# Fitting a nanobody to a YfcL family protein

The target, a YfcL family protein from Pseudidiomarina: MKTAYTDPELEQLLERFNKALFETDPMNTCCQENDNYDEYERIAATAVNYMVKGASERDAIEKALVDSFDDLVTEDKVDQVFTASVMKN

The starting nanobody: QVQLVETGGGLVQPGGSLKLSCAASGSLSNFLRWGWYRQAPGKQRELVATMSFFGTTKSEDSVKGRFTISRDNAKNTVYLQMNSLKPEDTAVYYCNAERGLRTPKEYWGQGTQVTVSS

The two are predicted to dock like this:
């Protein structure tokens, strides 16, 4: 687990998480239909902050989603986002 | 609708200090970046300092070591601490907030006057 991030690394993580959230649209916001790439940007940024504090990538995504959507977040939704995030090399 | 309101400007002697505040009508977590800009009479608006969502700050060389941007998330407020003020710092200071990774959208305050005069 990485304990320090450079600014470029933080920005790359933010973009990767935002893209994964946009592509999977786990909360059915219709962001793809409306071409709203930035729909999840706050959640993506929050997930990066959780990673900076030591969370794993999956846990960070889960926590960021739960902060905004609470009980509507399911393990299956988190797994879909996480899988989309890591499929990009 | 996001609103940003600057306060804390005023008249100060050279060498003095001021702390500007920028209160947001909504949560600071809605933005990826905060900035302070200034515009002196007859000049273009220029960047003074920025802060990222992650807390990274940067200051322009002309104010480095003298001005510090900070924030208080509980108060939804961003600050500019200005020390060792000089007459050339005289300007209207504007708060700026930005969001959007692909299509950045900026929000601006109305500005607050800072006058440094002996």
């Amino acid at each position: 687990m990485k304990t320090a991030y450079t600014d470029p690394e933080l920005e790359q993580l933010l973009e990767r998480f935002n893209k994964a959230l946009f592509e999977t649209d786990p909360m059915n916001t219709c962001c793809q239909e409306n071409d709203n790439y930035d729909e999840y940007e706050r959640i993506a940024a929050t997930a990066v902050n959780y990673m900076v504090k030591g969370a794993s990538e999956r846990d960070a995504i889960e926590k960021a989603l739960v902060d905004s959507f609470d009980d509507l977040v399911t393990e299956d939704k988190v797994d879909q986002v996480f899988t989309a995030s890591v499929m990009k090399n | 609708q996001v609103q940003l309101v600057e306060t804390g400007g005023g008249l100060v002697q050279p060498g003095g200090s001021l702390k500007l505040s920028c209160a947001a009508s909504g949560s600071l977590s809605n933005f990826l970046r905060w900035g302070w800009y200034r515009q002196a009479p007859g000049k273009q608006r220029e960047l003074v300092a920025t802060m990222s969502f992650f807390g990274t700050t940067k200051s322009e060389d002309s104010v480095k070591g003298r001005f510090t941007i900070s924030r208080d998330n509980a108060k939804n407020t961003v600050y500019l601490q200005m020390n060792s003020l000089k007459p050339e710092d005289t300007a209207v200071y504007y708060c700026n907030a930005e969001r959007g990774l692909r299509t950045p959208k900026e929000y601006w305050g109305q500005g607050t006057q800072v006058t440094v005069s002996s």

The site on the target combines two helical stretches, Asp7 to Asn18 and Glu41 to Asn49, with a loop carrying Asp35, Tyr37 and Asp38. It is largely acidic, with nonpolar surface at Leu10, Leu14, Ala45 and Val48 and a positive charge at Arg42. All three of the nanobody's binding loops, CDR1 to CDR3, reach it.

Numbering is sequential along each chain and follows no antibody scheme. Every structure and outcome here is computed, and none comes from an assay.

## 1. Leu101Ile

Q: In CDR3, Leu101 rests against the target's Leu14 and Asn18, while its backbone hydrogen-bonds to Asp38 and Glu41. Does Leu101Ile enhance predicted affinity over the starting design?

A: No, it diminishes it, and the mutant cannot be placed reliably. Isoleucine branches closer to the backbone, which may crowd this hydrogen-bonded stretch.

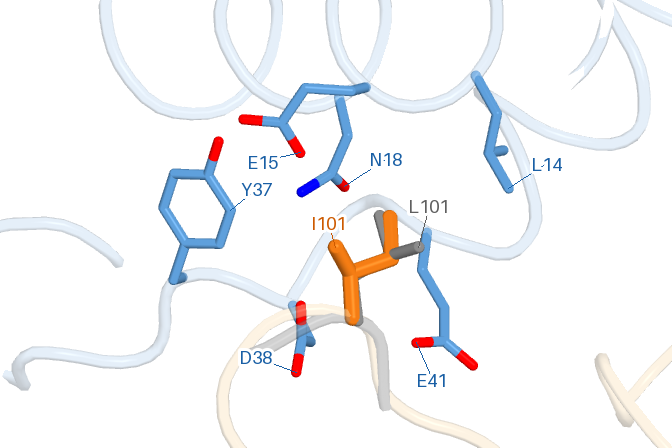
Leu101Ile, with the old side chain gray, the new one orange, and target residues including Leu14, Asn18, Asp38 and Glu41 blue. In every panel, a dashed line is a polar contact in that particular model; the text counts only contacts that most of the models share.

## 2. Arg102Ser

Q: The binder's Arg102 lies against target Tyr37 and bonds through its backbone to Asp38. Would Arg102Ser be preferred for engaging the target?

A: No, the starting design is predicted to bind better. The mutant's position is uncertain, but serine is probably too short to cover the tyrosine, and it gives up a positive charge beside an acidic loop.

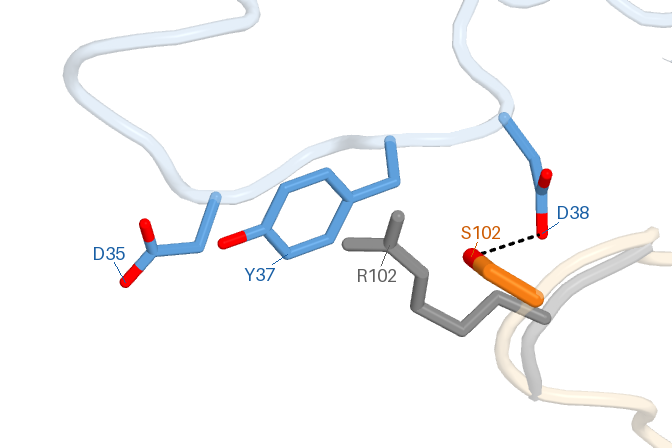
Arg102Ser beside target Asp35, Tyr37 and Asp38.

## 3. Thr103Ile

Q: The binder's Thr103 makes a backbone hydrogen bond to target Asp38. What happens if we go with Thr103Ile?

A: Predicted binding gets weaker, and no dependable structure emerges. A backbone contact alone does not explain why the side chain matters.

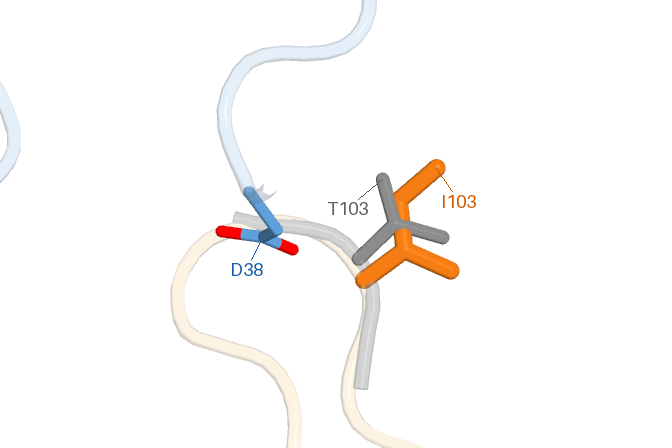
Thr103Ile beside target Asp38.

## 4. Ser29Leu

Q: In CDR1, Ser29 only grazes target Arg42. Does the Ser29Leu mutant show enhanced affinity?

A: Yes, predicted affinity is enhanced, making this the best design so far. Leucine settles against Arg42, probably using the hydrocarbon part of that long side chain.

Elsewhere, binder Arg102 gains a salt bridge to target Asp35, and binder Phe53 and Leu101 gain packing against target Thr46 and Glu41, respectively. Binder Phe54 loses touch with target Leu14.

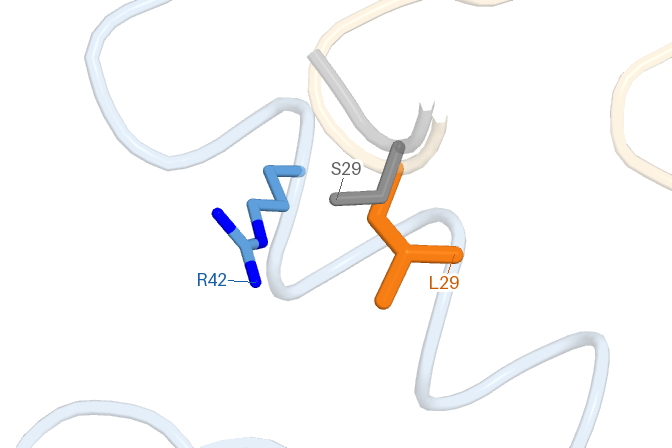
Ser29Leu beside target Arg42.

## 5. Leu29Ala

Q: The binder's Leu29 now leans on target Arg42. Would Leu29Ala be preferred?

A: No, leucine is expected to bind better. Although the mutant's placement is unclear, alanine, like serine, probably lacks the reach to cover Arg42.

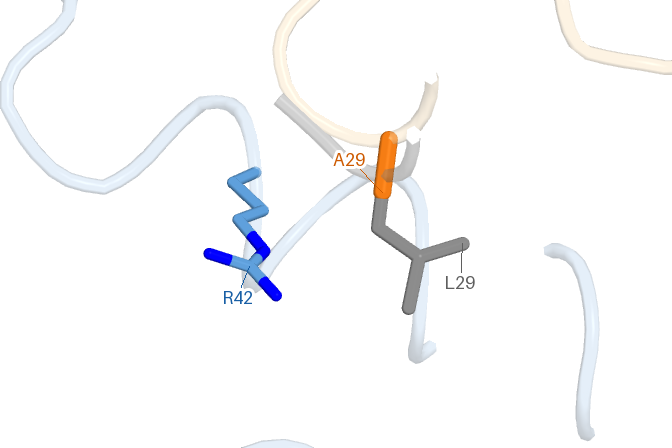
Leu29Ala beside target Arg42.

## 6. Leu32Asn

Q: Also in CDR1, Leu32 sits against target Glu41. What happens with Leu32Asn?

A: Computed binding gets much weaker, with no trustworthy arrangement of the pair. Burying a polar amide in place of leucine may cost hydrogen bonds to water that the interface cannot repay.

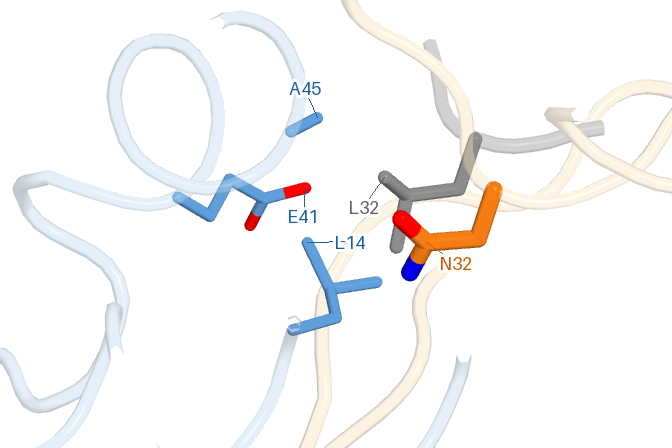
Leu32Asn with target Leu14, Glu41 and Ala45.

## 7. Phe54Trp

Q: In CDR2, Phe54 contacts the target's Leu10, Ala45 and Val48. Does Phe54Trp enhance affinity?

A: No, predicted affinity is comparable, so phenylalanine stays. Tryptophan touches the target's Leu10, Leu14, Val48 and Asn49 and hydrogen-bonds to the backbone of Ala45, while binder Leu101 loses its packing against target Glu41. New contacts need not add up to a net gain.

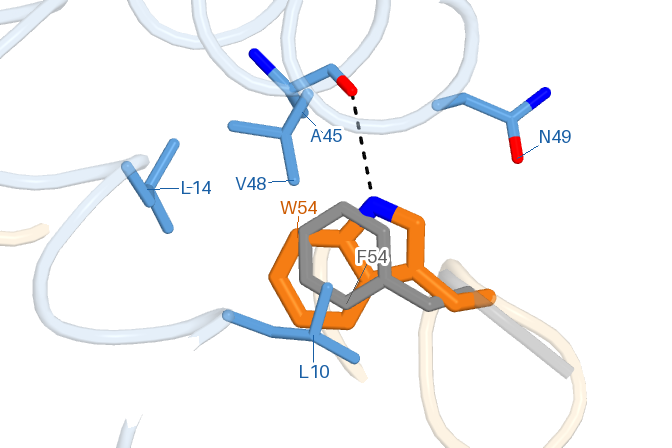
Phe54Trp among target Leu10, Leu14, Ala45, Val48 and Asn49.

## 8. Phe53Leu

Q: The binder's Phe53 covers target Ala45 and Thr46. Would Phe53Leu be preferred?

A: No, the best design so far is predicted to bind better. The mutant's contacts are unresolved, but a broad ring plausibly covers these small helix residues better than leucine does.

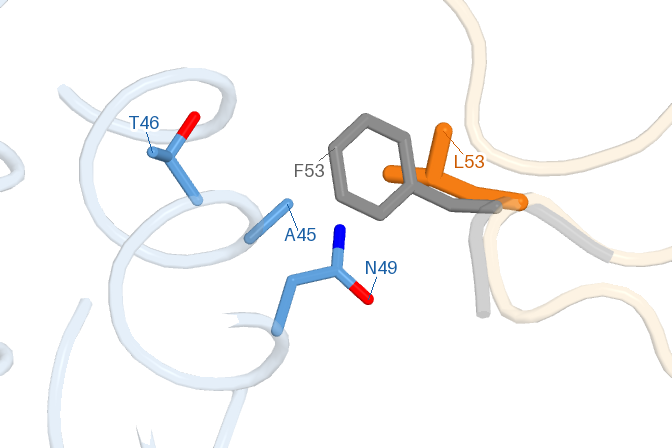
Phe53Leu with target Ala45, Thr46 and Asn49.

## 9. Asn30Asp and Ser52Thr

Q: Binder Asn30 hydrogen-bonds to target Arg42, while binder Ser52 has no lasting target contact. What happens if we combine Asn30Asp and Ser52Thr?

A: Predicted binding improves, and both swaps carry forward. Asp30 forms a salt bridge with Arg42, Thr52 still has no steady partner, and binder Leu101 loses its packing against target Glu41. The charge pair is the likelier explanation, but neither swap is tested alone.

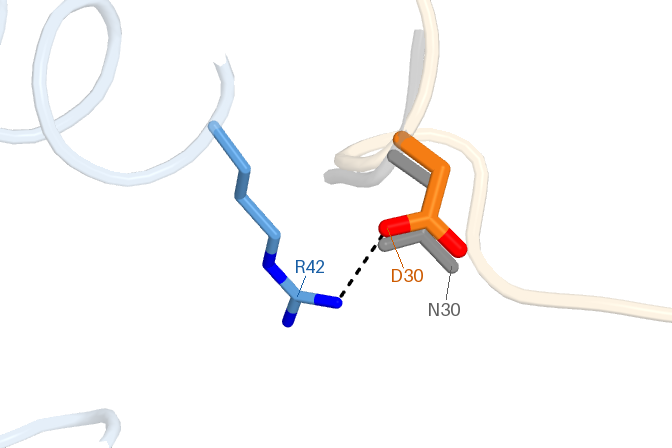
Asn30Asp beside target Arg42.

## 10. Leu101His and Thr103Arg

Q: Binder Leu101 touches target Leu14 and Asn18 and makes backbone bonds to Asp38 and Glu41; binder Thr103 also bonds to Asp38. Do Leu101His and Thr103Arg enhance affinity?

A: No, predicted affinity is greatly diminished, and no convincing complex emerges. A polar ring may fit the leucine's space poorly, or arginine may disturb the loop.

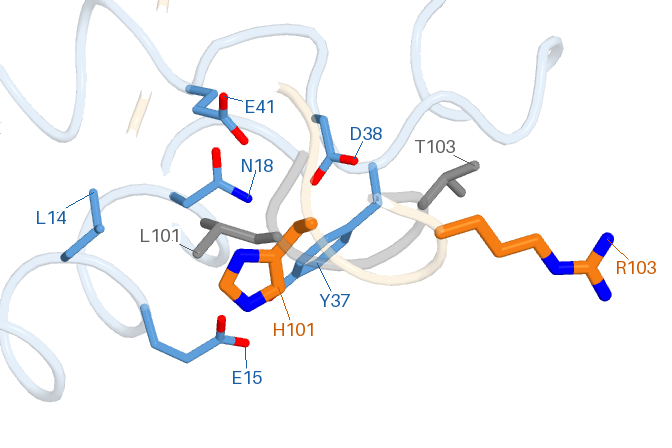
Leu101His and Thr103Arg laid onto the earlier design's pose, near target Leu14, Asn18, Asp38 and Glu41.

## 11. Arg99Phe

Q: In CDR3, Arg99 just brushes target Glu41. Would Arg99Phe be preferred?

A: No, the best design so far is predicted to bind far better. Phenylalanine also only brushes Glu41, so the contacts do not explain the loss. Arginine might support the loop's shape or complement the acidic surface from a distance.

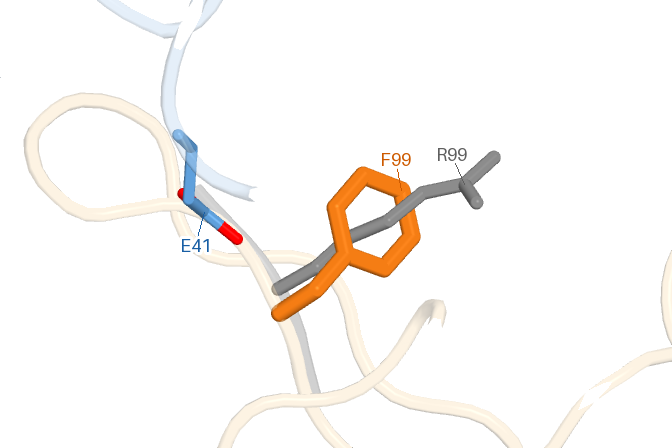
Arg99Phe beside target Glu41.

## 12. Leu29Asp and Gly100Arg

Q: Binder Leu29 rests on target Arg42, and the backbone of binder Gly100 bonds to target Glu41. What happens with Leu29Asp and Gly100Arg?

A: Modelled binding gets much weaker, and the mutant's placement is uncertain. There may be no room for a side chain at the glycine, though losing the leucine could also contribute.

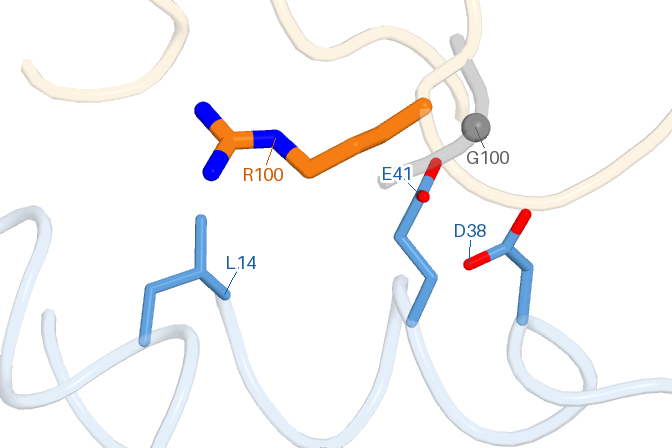
Gly100Arg laid onto the earlier design's pose, near target Leu14, Asp38 and Glu41.

## 13. Arg99Ser and Leu101Pro

Q: Binder Arg99 skims target Glu41, while binder Leu101 meets target Leu14 and Asn18 with its side chain and Asp38 and Glu41 with its backbone. Do Arg99Ser and Leu101Pro enhance affinity?

A: No, computed affinity falls sharply, leaving no reliable structure. Proline lacks the backbone NH needed to donate a hydrogen bond to a carboxylate, and removing the arginine may add to the cost.

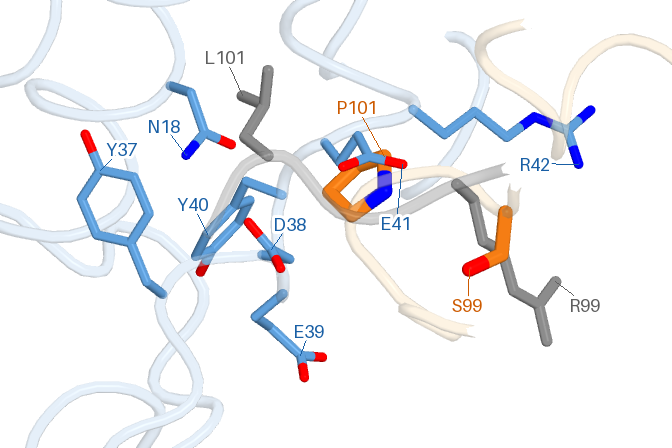
Arg99Ser and Leu101Pro laid onto the earlier design's pose, near target Asn18 and Tyr37 through Arg42.

## 14. Leu29Ser and Thr103Ser

Q: Binder Leu29 contacts target Arg42, and binder Thr103 bonds through its backbone to target Asp38. Would Leu29Ser with Thr103Ser be preferred?

A: No, this mutant is expected to bind far worse. Ser29 scarcely reaches Arg42, while Ser103 keeps the backbone bond. Lost packing fits the earlier results at position 29, but threonine's methyl group may matter too.

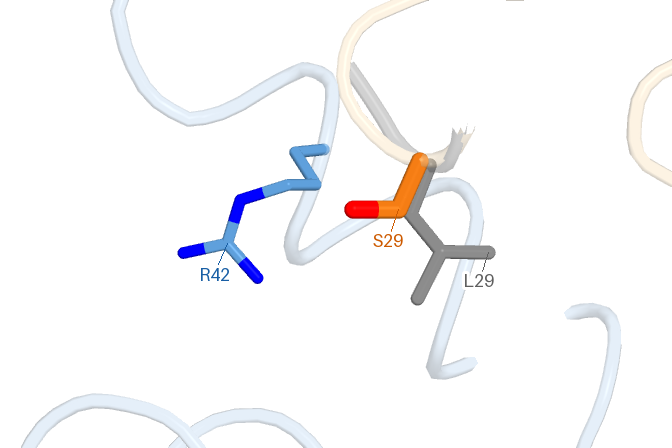
Leu29Ser beside target Arg42.

## 15. Phe54Tyr

Q: The binder's Phe54 now lies among target Leu10, Ala45, Val48 and Asn49. What happens if we go with Phe54Tyr?

A: Predicted binding improves greatly, giving a new best design so far. The ring shifts to the target's Asp7, Leu10 and Glu11 and hydrogen-bonds to Glu11, presumably through its hydroxyl.

Binder Phe53 leaves target Thr46, gaining contact with Leu14 and Val48 and a backbone hydrogen bond to Asn49. The benefit may come from both rings settling together.

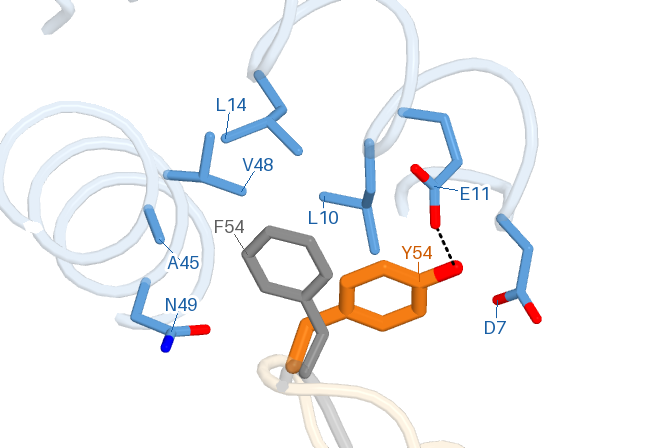
Phe54Tyr with target Asp7, Leu10, Glu11, Leu14, Ala45, Val48 and Asn49.

## 16. Leu29Asp and Tyr54Phe

Q: Binder Leu29 leans on target Arg42, and binder Tyr54 touches target Asp7, Leu10 and Glu11, bonding to the last. Do Leu29Asp and Tyr54Phe enhance affinity?

A: No, predicted affinity is diminished. Phenylalanine keeps those neighbors but loses the hydrogen bond, and Asp29 touches Arg42 without forming a salt bridge. Either swap could contribute.

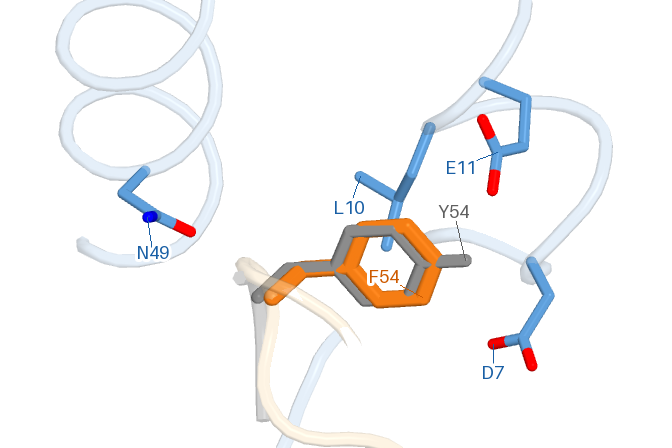
Tyr54Phe with target Asp7, Leu10, Glu11 and Asn49.

## 17. Tyr54Ile

Q: With binder Tyr54 still against target Asp7 and Leu10 and bonded to Glu11, would Tyr54Ile be preferred?

A: No, tyrosine is predicted to bind far better. Isoleucine touches only target Leu10 and Asn49, and binder Thr56 loses its hydrogen bond and packing with target Asp7. Removing both ring and hydroxyl seems to loosen this part of CDR2.

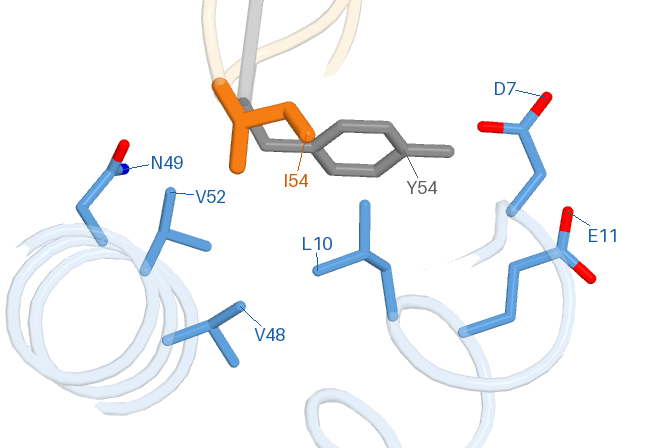
Tyr54Ile with target Asp7, Leu10, Glu11, Val48, Asn49 and Val52.

## What this target wants

The best design overall carries Ser29Leu, Asn30Asp, Ser52Thr and Phe54Tyr. It is predicted to bind far better than the start, with a confidently modelled interface.

Its sequence: QVQLVETGGGLVQPGGSLKLSCAASGSLLDFLRWGWYRQAPGKQRELVATMTFYGTTKSEDSVKGRFTISRDNAKNTVYLQMNSLKPEDTAVYYCNAERGLRTPKEYWGQGTQVTVSS

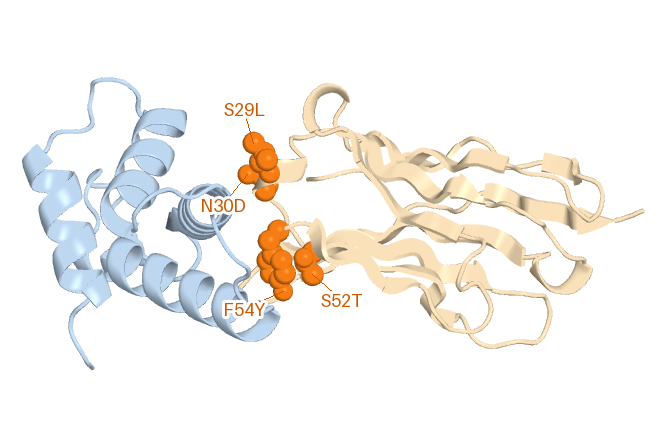
The final complex, with the target pale blue, the binder pale orange, and side chains that differ from the start as orange spheres.

In CDR1, the predictions favor Leu29 against target Arg42 and Leu32 against target Leu14 and Glu41. Binder Asp30 pairs with Arg42, though its benefit is seen only together with Thr52. In CDR2, they favor aromatic rings: Phe53 over target Leu14, Ala45 and Val48, and Tyr54 bonding to target Glu11. Nearby, binder Thr56 holds target Asp7.

In CDR3, they favor keeping Arg99 through Thr103 as they are. The backbone from Gly100 onward engages target Asp38 and Glu41, Leu101 covers target Leu14 and Asn18, and Arg102 reaches target Asp35 and Tyr37.

On the binder, the predictions argue against small residues at 29, a polar amide at 32, aliphatic replacements for the CDR2 rings, and every CDR3 replacement tried, alone or in the pairs shown.